# Side-chain changes in an antibody Fv against 8-oxo-dGTP diphosphatase

The target was a bacterial 8-oxo-dGTP diphosphatase.

Target sequence: MICRRGQYLLCKRPDGKRHGGLWEFPGGKLETGEDHFAAAKRELLEELSLKVTVCGDSLHSVADPQSPFIVDFVLTKVEGTPKLHEHQALLWVNADELSSLALAPSDKKFVQERKEVLKEIAERNMESEINE

Starting Fv, numbered sequentially along each chain: VH: QVQLQQSDAELVKPGASVKISCKASGYTFGNYFMHWVKQKPEQGLEWIGYIFPSIDRTKYNEKFKGKATLTADKSSSTAYMQLNSLTSEDSAVYFCKMESFKYWGQGTTLTVSS VL: DIVMTQSQKFMSTSLGNRVSVTCKASQNINKFLAWFQQKPGQSPKTLIYSASNRFSGVPDRFTGSGSGTDFTLTINNVQSEDLAEYFCQQYYDQPLTFGGGTKLEIK

Computed backbone of the complex, before any changes:
């Protein structure tokens, strides 16, 4: 997860075969021998051309009964301007706008369960980190 | 099955305002960007901006800031573009377009005549 | 702004031939390029997205290739209904920008 100027970066998944693209926080799967920092560094560089400088602890974990994966939500600090490589689109959204997006299931559950935490994080990151 | 139906051609006087509509069907209107594009025969295609209706997020080409205002009505699945302070340079065909590249409306011809 | 250049404004060909329309970006746009077809008096129609993916309903004779800065739309076995203007558009960065167009004629 990335937060700047009180807004979170959301990325639209490429069009699925039978489904429209859903919105998700950027990230991906851990590879063998990676921790969250190593995975975040690799994935955010590959997907968005962003350099991860800080990786926080897990804010939330979501298990899917139909999947062997647990989805961990971690806050990162990054350098650079996001550039698309695989995702179809991106949006910067405030905490109140997150529930209005068509989110991937794990991301939807996270937003519903951690709404106040997401508001607090957004408030702490209201300072201008990027001059446009 | 996706359809973007735009409002009829407009003939207007300089200095007036116009509001062009784009009614969407065949998809969930709020989940997709709606873009607007201007076409003049000798000057090609220009991107005006977009709206993302679920959160009323807009972005504008700097060239069209102050000229165009993008809005949407989710209950009617309709996007709108208002053009203000019209001049002959605003005479063009205007298109709505779903996402960066997907489906185009049929176009709305605007003629600004003194 | 990213400038999209279609250096060939007009092209002529014969039925059944292969023709290639080129588009050049002023900077690397990865594969975020679309091709549109516009027939006289009509709205544009999407042919290709992501540089090489055919949009729904587009005949196999239309193919897109390239990445980075140099892109090509190839029309194989040109048909009479392919008489149109062809535009590229980048969607890598805002503002979205279009090529100047290439008009295809049949001799």
């Amino acid at each position: 997860m990335i937060c700047r100027r009180g807004q979170y970066l959301l990325c639209k998944r490429p069009d699925g075969k039978r489904h429209g693209g859903l919105w998700e926080f950027p990230g991906g799967k851990l590879e063998t021998g990676e921790d969250h920092f190593a995975a975040a560094k690799r994935e955010l560089l590959e997907e968005l051309s962003l350099k991860v400088t800080v990786c926080g602890d897990s804010l939330h974990s979501v298990a899917d009964p139909q999947s062997p994966f647990i989805v961990d939500f971690v806050l990162t600090k990054v350098e650079g301007t996001p550039k698309l490589h695989e995702h179809q689109a991106l949006l910067w959204v405030n905490a109140d706008e997150l529930s209005s997006l068509a989110l991937a299931p794990s991301d939807k559950k996270f937003v519903q369960e951690r709404k106040e935490v997401l508001k607090e994080i957004a408030e702490r990151n209201m300072e201008s980190e990027i001059n446009e | 099955q996706v359809q973007l139906q735009q409002s009829d051609a407009e003939l207007v006087k300089p200095g007036a305002s116009v509001k062009i509509s784009c009614k969407a069907s065949g998809y969930t209107f709020g989940n997709y960007f709606m873009h607007w594009v201007k076409q003049k025969p000798e000057q090609g295609l220009e991107w005006i901006g977009y709206i993302f209706p679920s959160i009323d997020r807009t972005k504008y080409n700097e060239k069209f800031k102050g000229k165009a205002t993008l809005t949407a009505d989710k209950s009617s699945s309709t996007a709108y573009m208002q053009l203000n302070s019209l001049t002959s340079e605003d005479s063009a065909v205007y298109f709505c377009k779903m996402e960066s590249f997907k489906y185009w409306g049929q176009g709305t011809t605007l003629t600004v005549s003194s | 702004d990213i400038v999209m250049t279609q250096s060939q404004k007009f092209m002529s060909t014969s039925l059944g031939n292969r023709v290639s329309v080129t588009c050049k970006a002023s900077q690397n746009i990865n594969k975020f390029l679309a091709w549109f077809q516009q027939k006289p008096g009509q709205s544009p129609k999407t042919l290709i997205y992501s540089a090489s993916n055919r949009f729904s309903g587009v005949p196999d004779r239309f193919t897109g290739s390239g990445s980075g800065t140099d892109f090509t739309l190839t029309i194989n076995n040109v048909q009479s209904e392919d008489l149109a203007e062809y535009f590229c558009q980048q969607y890598y960065d805002q503002p979205l920008t279009f090529g100047g167009g290439t008009k295809l004629e049949i001799k």

All structures and outcomes described here were computed from predicted interfaces rather than measured.

## Heavy-chain Y32F and F33L

Heavy-chain Y32 grazed target K12, while its neighbour F33 rested against target W23, A89 and L91. Changing them to phenylalanine and leucine was predicted to impair binding severely, so the starting Fv remained the parent sequence. No reliable binding orientation emerged. Leucine may have covered W23 less well than an aromatic ring, although the lost tyrosine hydroxyl could also have mattered.

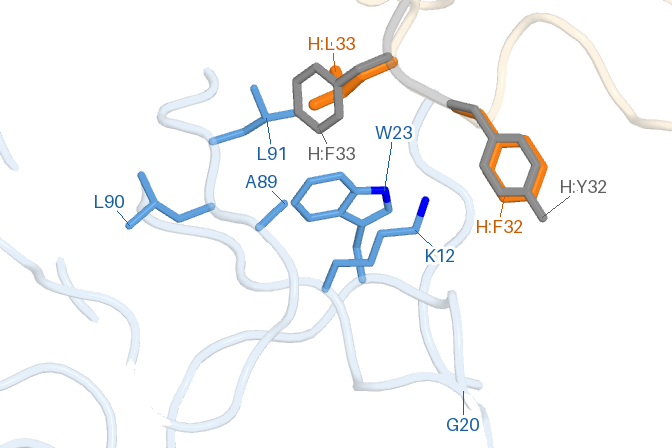
Heavy-chain F33L and Y32F near target K12, W23, A89 and L91, with old side chains gray, new ones orange and target residues blue. These views use one predicted model apiece and draw its polar contacts as dashes; the discussion ignores those that don't recur across predictions.

## Heavy-chain F52L and F101Y

Heavy-chain F52 lay against target W23, L91 and L101, whereas heavy-chain F101 had no consistent contact. With leucine and tyrosine in their places, predicted affinity increased, and this candidate became the parent sequence. L52 only brushed target L91 and L101, but Y101 hydrogen-bonded to target D15 and Q88 and packed against Q88. Giving these polar residues a partner plausibly helped, though neither change was tested alone.

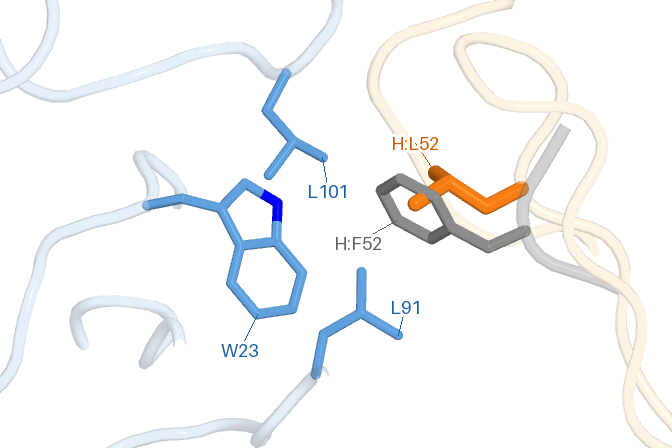
Heavy-chain F52L beside target W23, L91 and L101.

## Heavy-chain N31W and K102H

Heavy-chain N31 touched target A102, and heavy-chain K102 formed a salt bridge with target D15. Substituting tryptophan and histidine was expected to hurt badly, and both were discarded. The complex could not be modelled confidently. Histidine, shorter and mostly neutral, was probably a poor substitute for lysine, and tryptophan may have crowded A102.

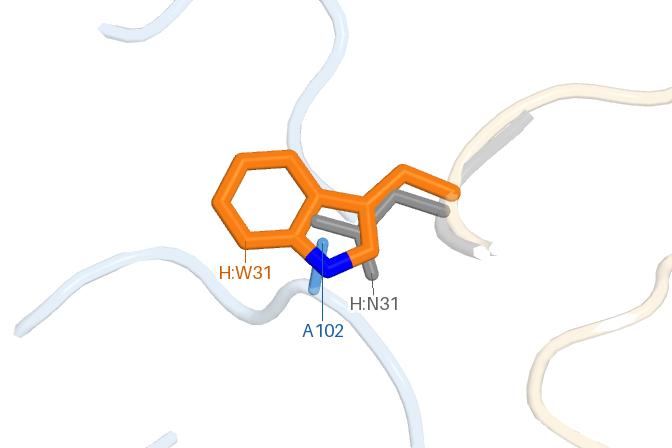
Heavy-chain N31W beside target A102.

## Heavy-chain E99Q and light-chain Y92L

Heavy-chain E99 made a salt bridge with target K12 and a hydrogen bond to target Q88; light-chain Y92 leaned on target L84. The glutamine and leucine replacements were predicted to be highly damaging and were dropped. Without a dependable model, the cause was uncertain, but glutamine lacked the charge that complemented K12, and leucine lacked tyrosine's broad face.

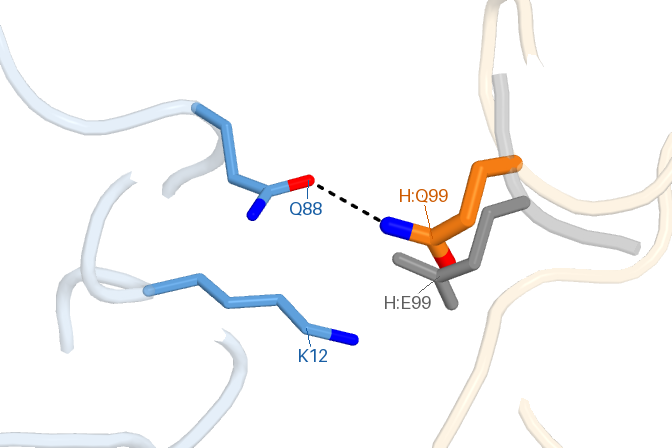
Heavy-chain E99Q with target K12 and Q88.

## Heavy-chain L52I and light-chain Y49E

Heavy-chain L52 lightly touched target L91 and L101, and light-chain Y49, a framework residue, just reached target D15. With isoleucine and glutamate, predicted affinity decreased sharply, and the parent sequence stood. The Fv found no convincing placement. Glutamate may have repelled D15, or isoleucine's branch near the backbone may have fitted poorly.

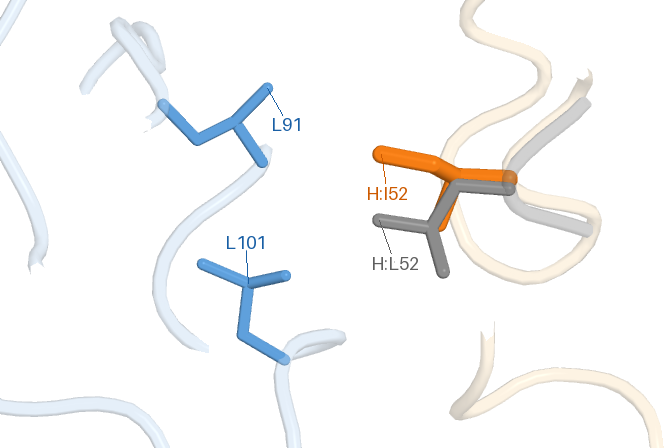
Heavy-chain L52I near target L91 and L101.

## Heavy-chain R57I and light-chain Y49W

Heavy-chain R57 hydrogen-bonded to the backbone of target W92 and formed a salt bridge with target E97, while light-chain Y49 skimmed target D15. Isoleucine and tryptophan were predicted to impair binding greatly and were not kept. New contacts could not be assigned. Isoleucine could supply neither of arginine's polar interactions, a likely cost, and tryptophan's bulk may have added another.

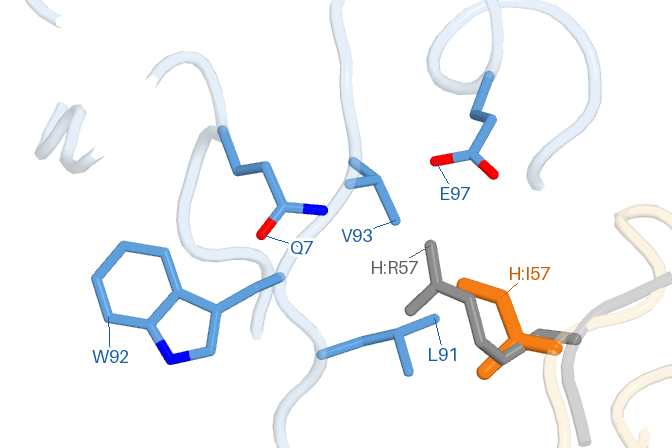
Heavy-chain R57I among target Q7, L91, W92, V93 and E97.

## Heavy-chain L52V and light-chain Y92M

This candidate shortened heavy-chain L52, at the edge of target L91 and L101, and replaced light-chain Y92, which lay on target L84. It was expected to hurt considerably and was set aside. Its binding orientation was unresolved. Valine shared isoleucine's early branching, and flexible methionine may have packed less well than a rigid ring.

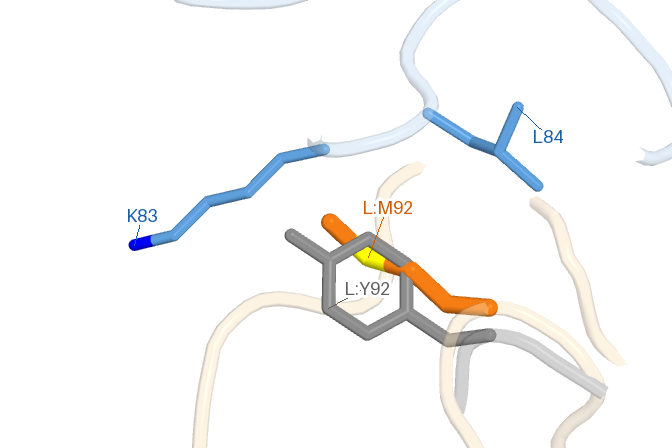
Light-chain Y92M beside target K83 and L84.

## Heavy-chain N31D and light-chain F32V

Heavy-chain N31 contacted target A102, and light-chain F32 spanned target L84, H85 and H87. Aspartate and valine were predicted to be advantageous, and both entered the parent sequence. D31 still touched A102, while V32 kept L84 and H85 but left H87. Nearby, light-chain N30 gained packing and a hydrogen bond with target H85, and light-chain Y92 reached target K83. The smaller valine may have let its neighbours settle closer, though aspartate could also have contributed.

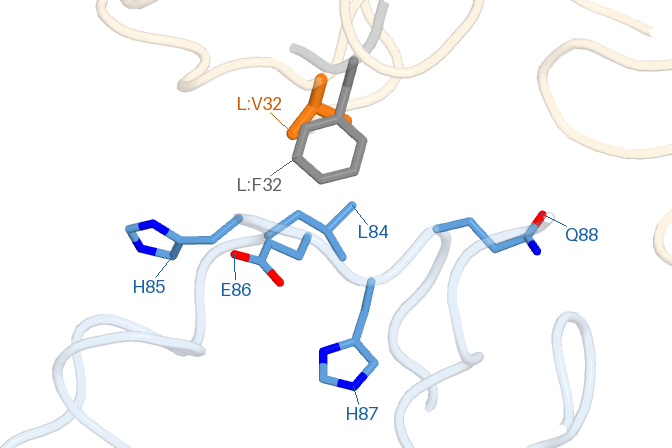
Light-chain F32V alongside target L84 through Q88.

## Heavy-chain Y32L and light-chain V32N

Heavy-chain Y32 made glancing contact with target K12, and light-chain V32 sat against target L84 and H85. Leucine and asparagine decreased predicted affinity and were not retained. L32 still grazed K12; N32 packed against L84 and hydrogen-bonded to its backbone, but lost H85. The new bond perhaps failed to repay the lost packing and the cost of stripping water from an amide.

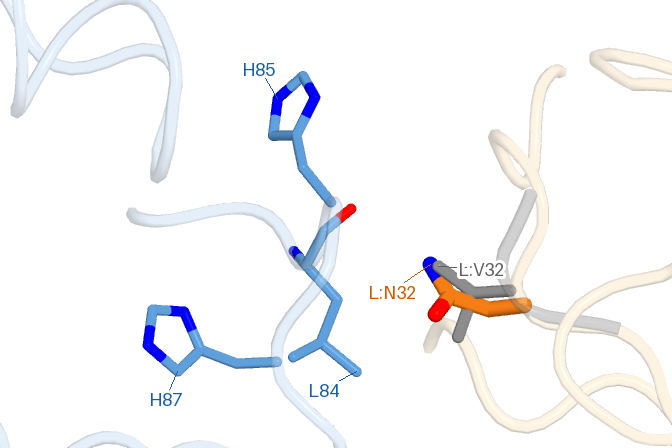
Light-chain V32N with target L84, H85 and H87.

## Heavy-chain Y101F and light-chain V32F

Heavy-chain Y101 hydrogen-bonded to target D15 and Q88, while light-chain V32 contacted target L84 and H85. Restoring both original phenylalanines was predicted to impair binding, so the parent sequence stayed. F101 touched Q88 without those hydrogen bonds. F32 regained target H87, but light-chain N30, Y49 and Y92 lost their packing against target H85, D15 and K83, respectively. Both the missing hydroxyl and the returning bulk were plausible causes.

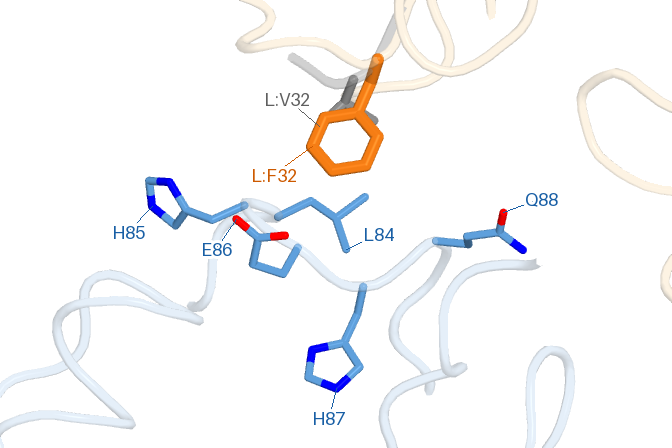
Light-chain V32F alongside target L84 through Q88.

## Heavy-chain F33V and light-chain Y92S

Heavy-chain F33 rested on target W23, and light-chain Y92 on target K83 and L84. Shrinking them to valine and serine was predicted to be very damaging, and neither change was kept. No trustworthy complex resulted. Removing both rings probably took away too much packing surface.

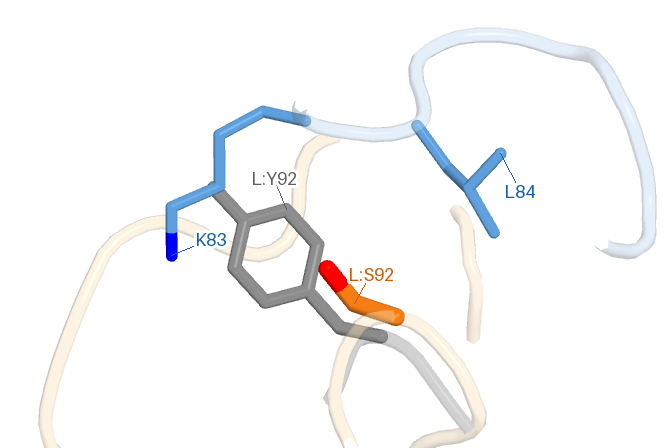
Light-chain Y92S near target K83 and L84.

## Heavy-chain Y101N and light-chain Q94E

Heavy-chain Y101 bonded to target D15 and Q88, whereas light-chain Q94 had no stable target contact. Asparagine and glutamate were expected to help, and this candidate became the parent sequence. N101 kept only the hydrogen bond to Q88. However, the heavy-chain D31 backbone now bonded to target K12, heavy-chain E99 bonded to Q88, and heavy-chain F33 reached target A89. The shorter polar residue may have let the heavy chain sit closer. E94 made no lasting contact, leaving any contribution from it unexplained.

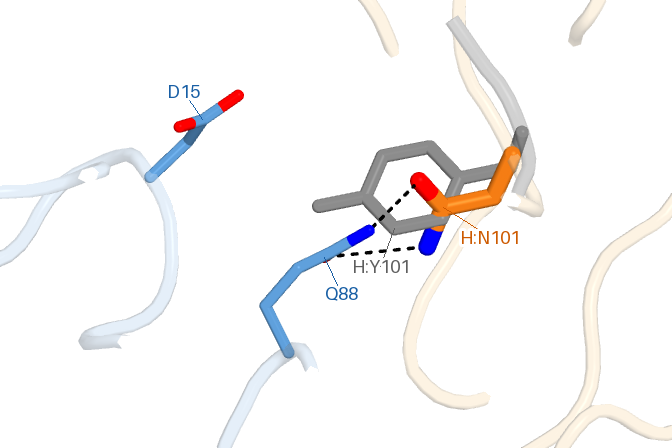
Heavy-chain Y101N with target D15 and Q88.

## Heavy-chain L52W and I55R

Heavy-chain L52 brushed target W23, L91 and L101, and heavy-chain I55 nestled against target E97 and L101. With tryptophan and arginine, predicted affinity decreased steeply, and the candidate was dropped. Its placement was uncertain. Although arginine could in principle pair with E97, the larger side chains may have overfilled this mostly hydrophobic patch.

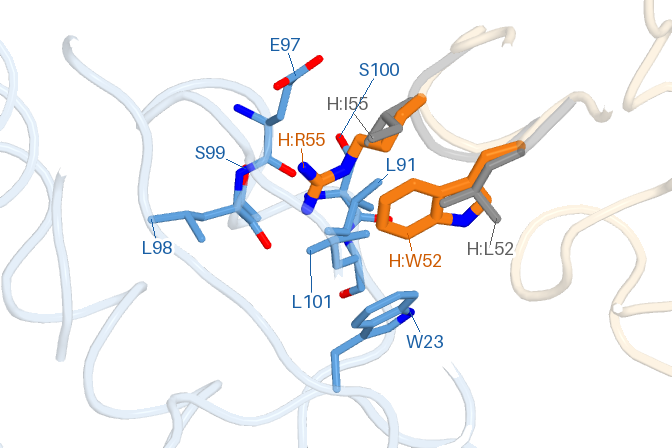
Heavy-chain I55R and L52W, laid onto the parent sequence's pose, near target W23, L91, E97 and L101.

## Heavy-chain R57H and light-chain N30M

Heavy-chain R57 engaged target L91, E97 and the W92 backbone; light-chain N30 hydrogen-bonded to target H85 and the L84 backbone. Histidine and methionine were expected to hurt severely and were not adopted. The prediction gave no firm arrangement. Histidine probably lacked arginine's reach and charge, and methionine could not reproduce the amide's hydrogen bonds.

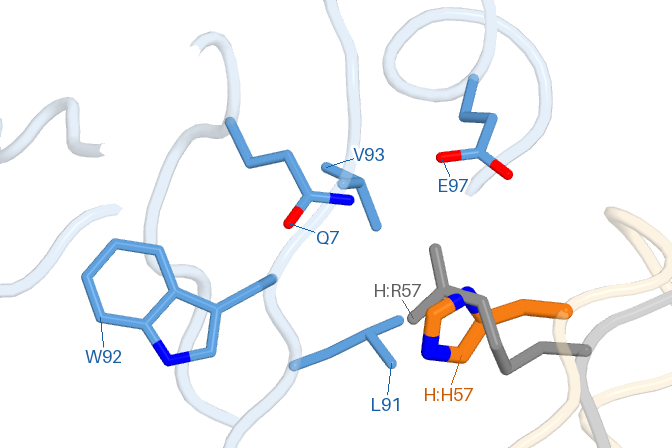
Heavy-chain R57H among target Q7, L91, W92, V93 and E97.

## Light-chain V32F and Y92Q

Light-chain V32 touched target L84 and H85, and light-chain Y92 covered target K83 and L84. Phenylalanine and glutamine were predicted to be damaging, leaving the parent sequence unchanged. F32 spread across target L84 through H87, and Q92 exchanged packing for a hydrogen bond to the L84 backbone. Meanwhile, heavy-chain D31 lost its bond to target K12, and heavy-chain E99 and N101 lost theirs to target Q88. The light-chain changes may therefore have shifted the whole Fv.

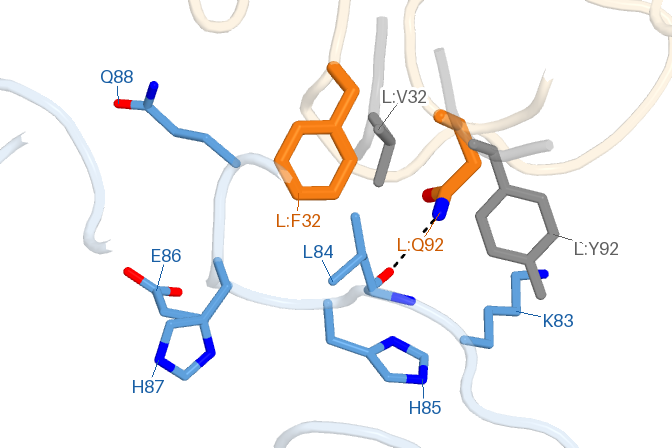
Light-chain V32F and Y92Q alongside target K83 through Q88.

## The resulting design

The best design carried heavy-chain N31D, F52L and F101N (by way of tyrosine), with light-chain F32V and Q94E. Its interface was confidently modelled, and it was predicted to bind far better than the starting Fv.

Final sequence: VH: QVQLQQSDAELVKPGASVKISCKASGYTFGDYFMHWVKQKPEQGLEWIGYILPSIDRTKYNEKFKGKATLTADKSSSTAYMQLNSLTSEDSAVYFCKMESNKYWGQGTTLTVSS VL: DIVMTQSQKFMSTSLGNRVSVTCKASQNINKVLAWFQQKPGQSPKTLIYSASNRFSGVPDRFTGSGSGTDFTLTINNVQSEDLAEYFCQQYYDEPLTFGGGTKLEIK

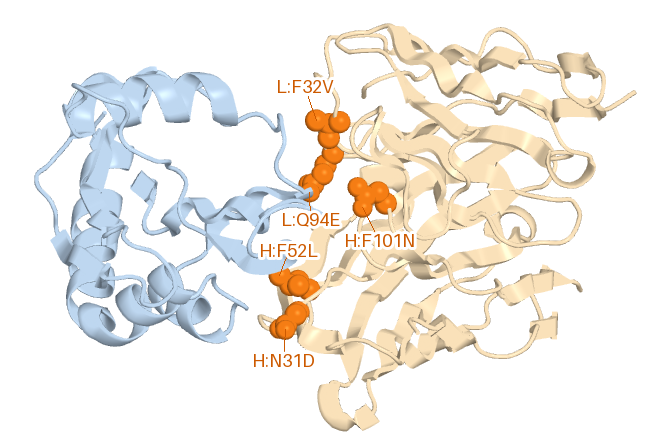
The final complex, with the target pale blue, the binder pale orange and side chains that differ from the start as orange spheres.

Because changes came in pairs, preferences at single positions remained inferences. The predictions favored complementary charges: heavy-chain R57 against target E97, heavy-chain E99 against target K12, and heavy-chain K102 against target D15. They favored aromatic rings at heavy-chain 33, on target W23, and light-chain 92, on target K83 and L84, with hydrophobic heavy-chain I55 beside target L101. Compact residues completed the fit: light-chain N30 and V32 on target L84 and H85, and a small hydrogen-bonding side chain at heavy-chain 101 for target Q88.

The predictions disfavored removing those charges or rings, trading light-chain packing for a backbone hydrogen bond, adding bulk at heavy-chain 31 or 55 or light-chain 32, and replacing heavy-chain L52 with isoleucine, valine or tryptophan.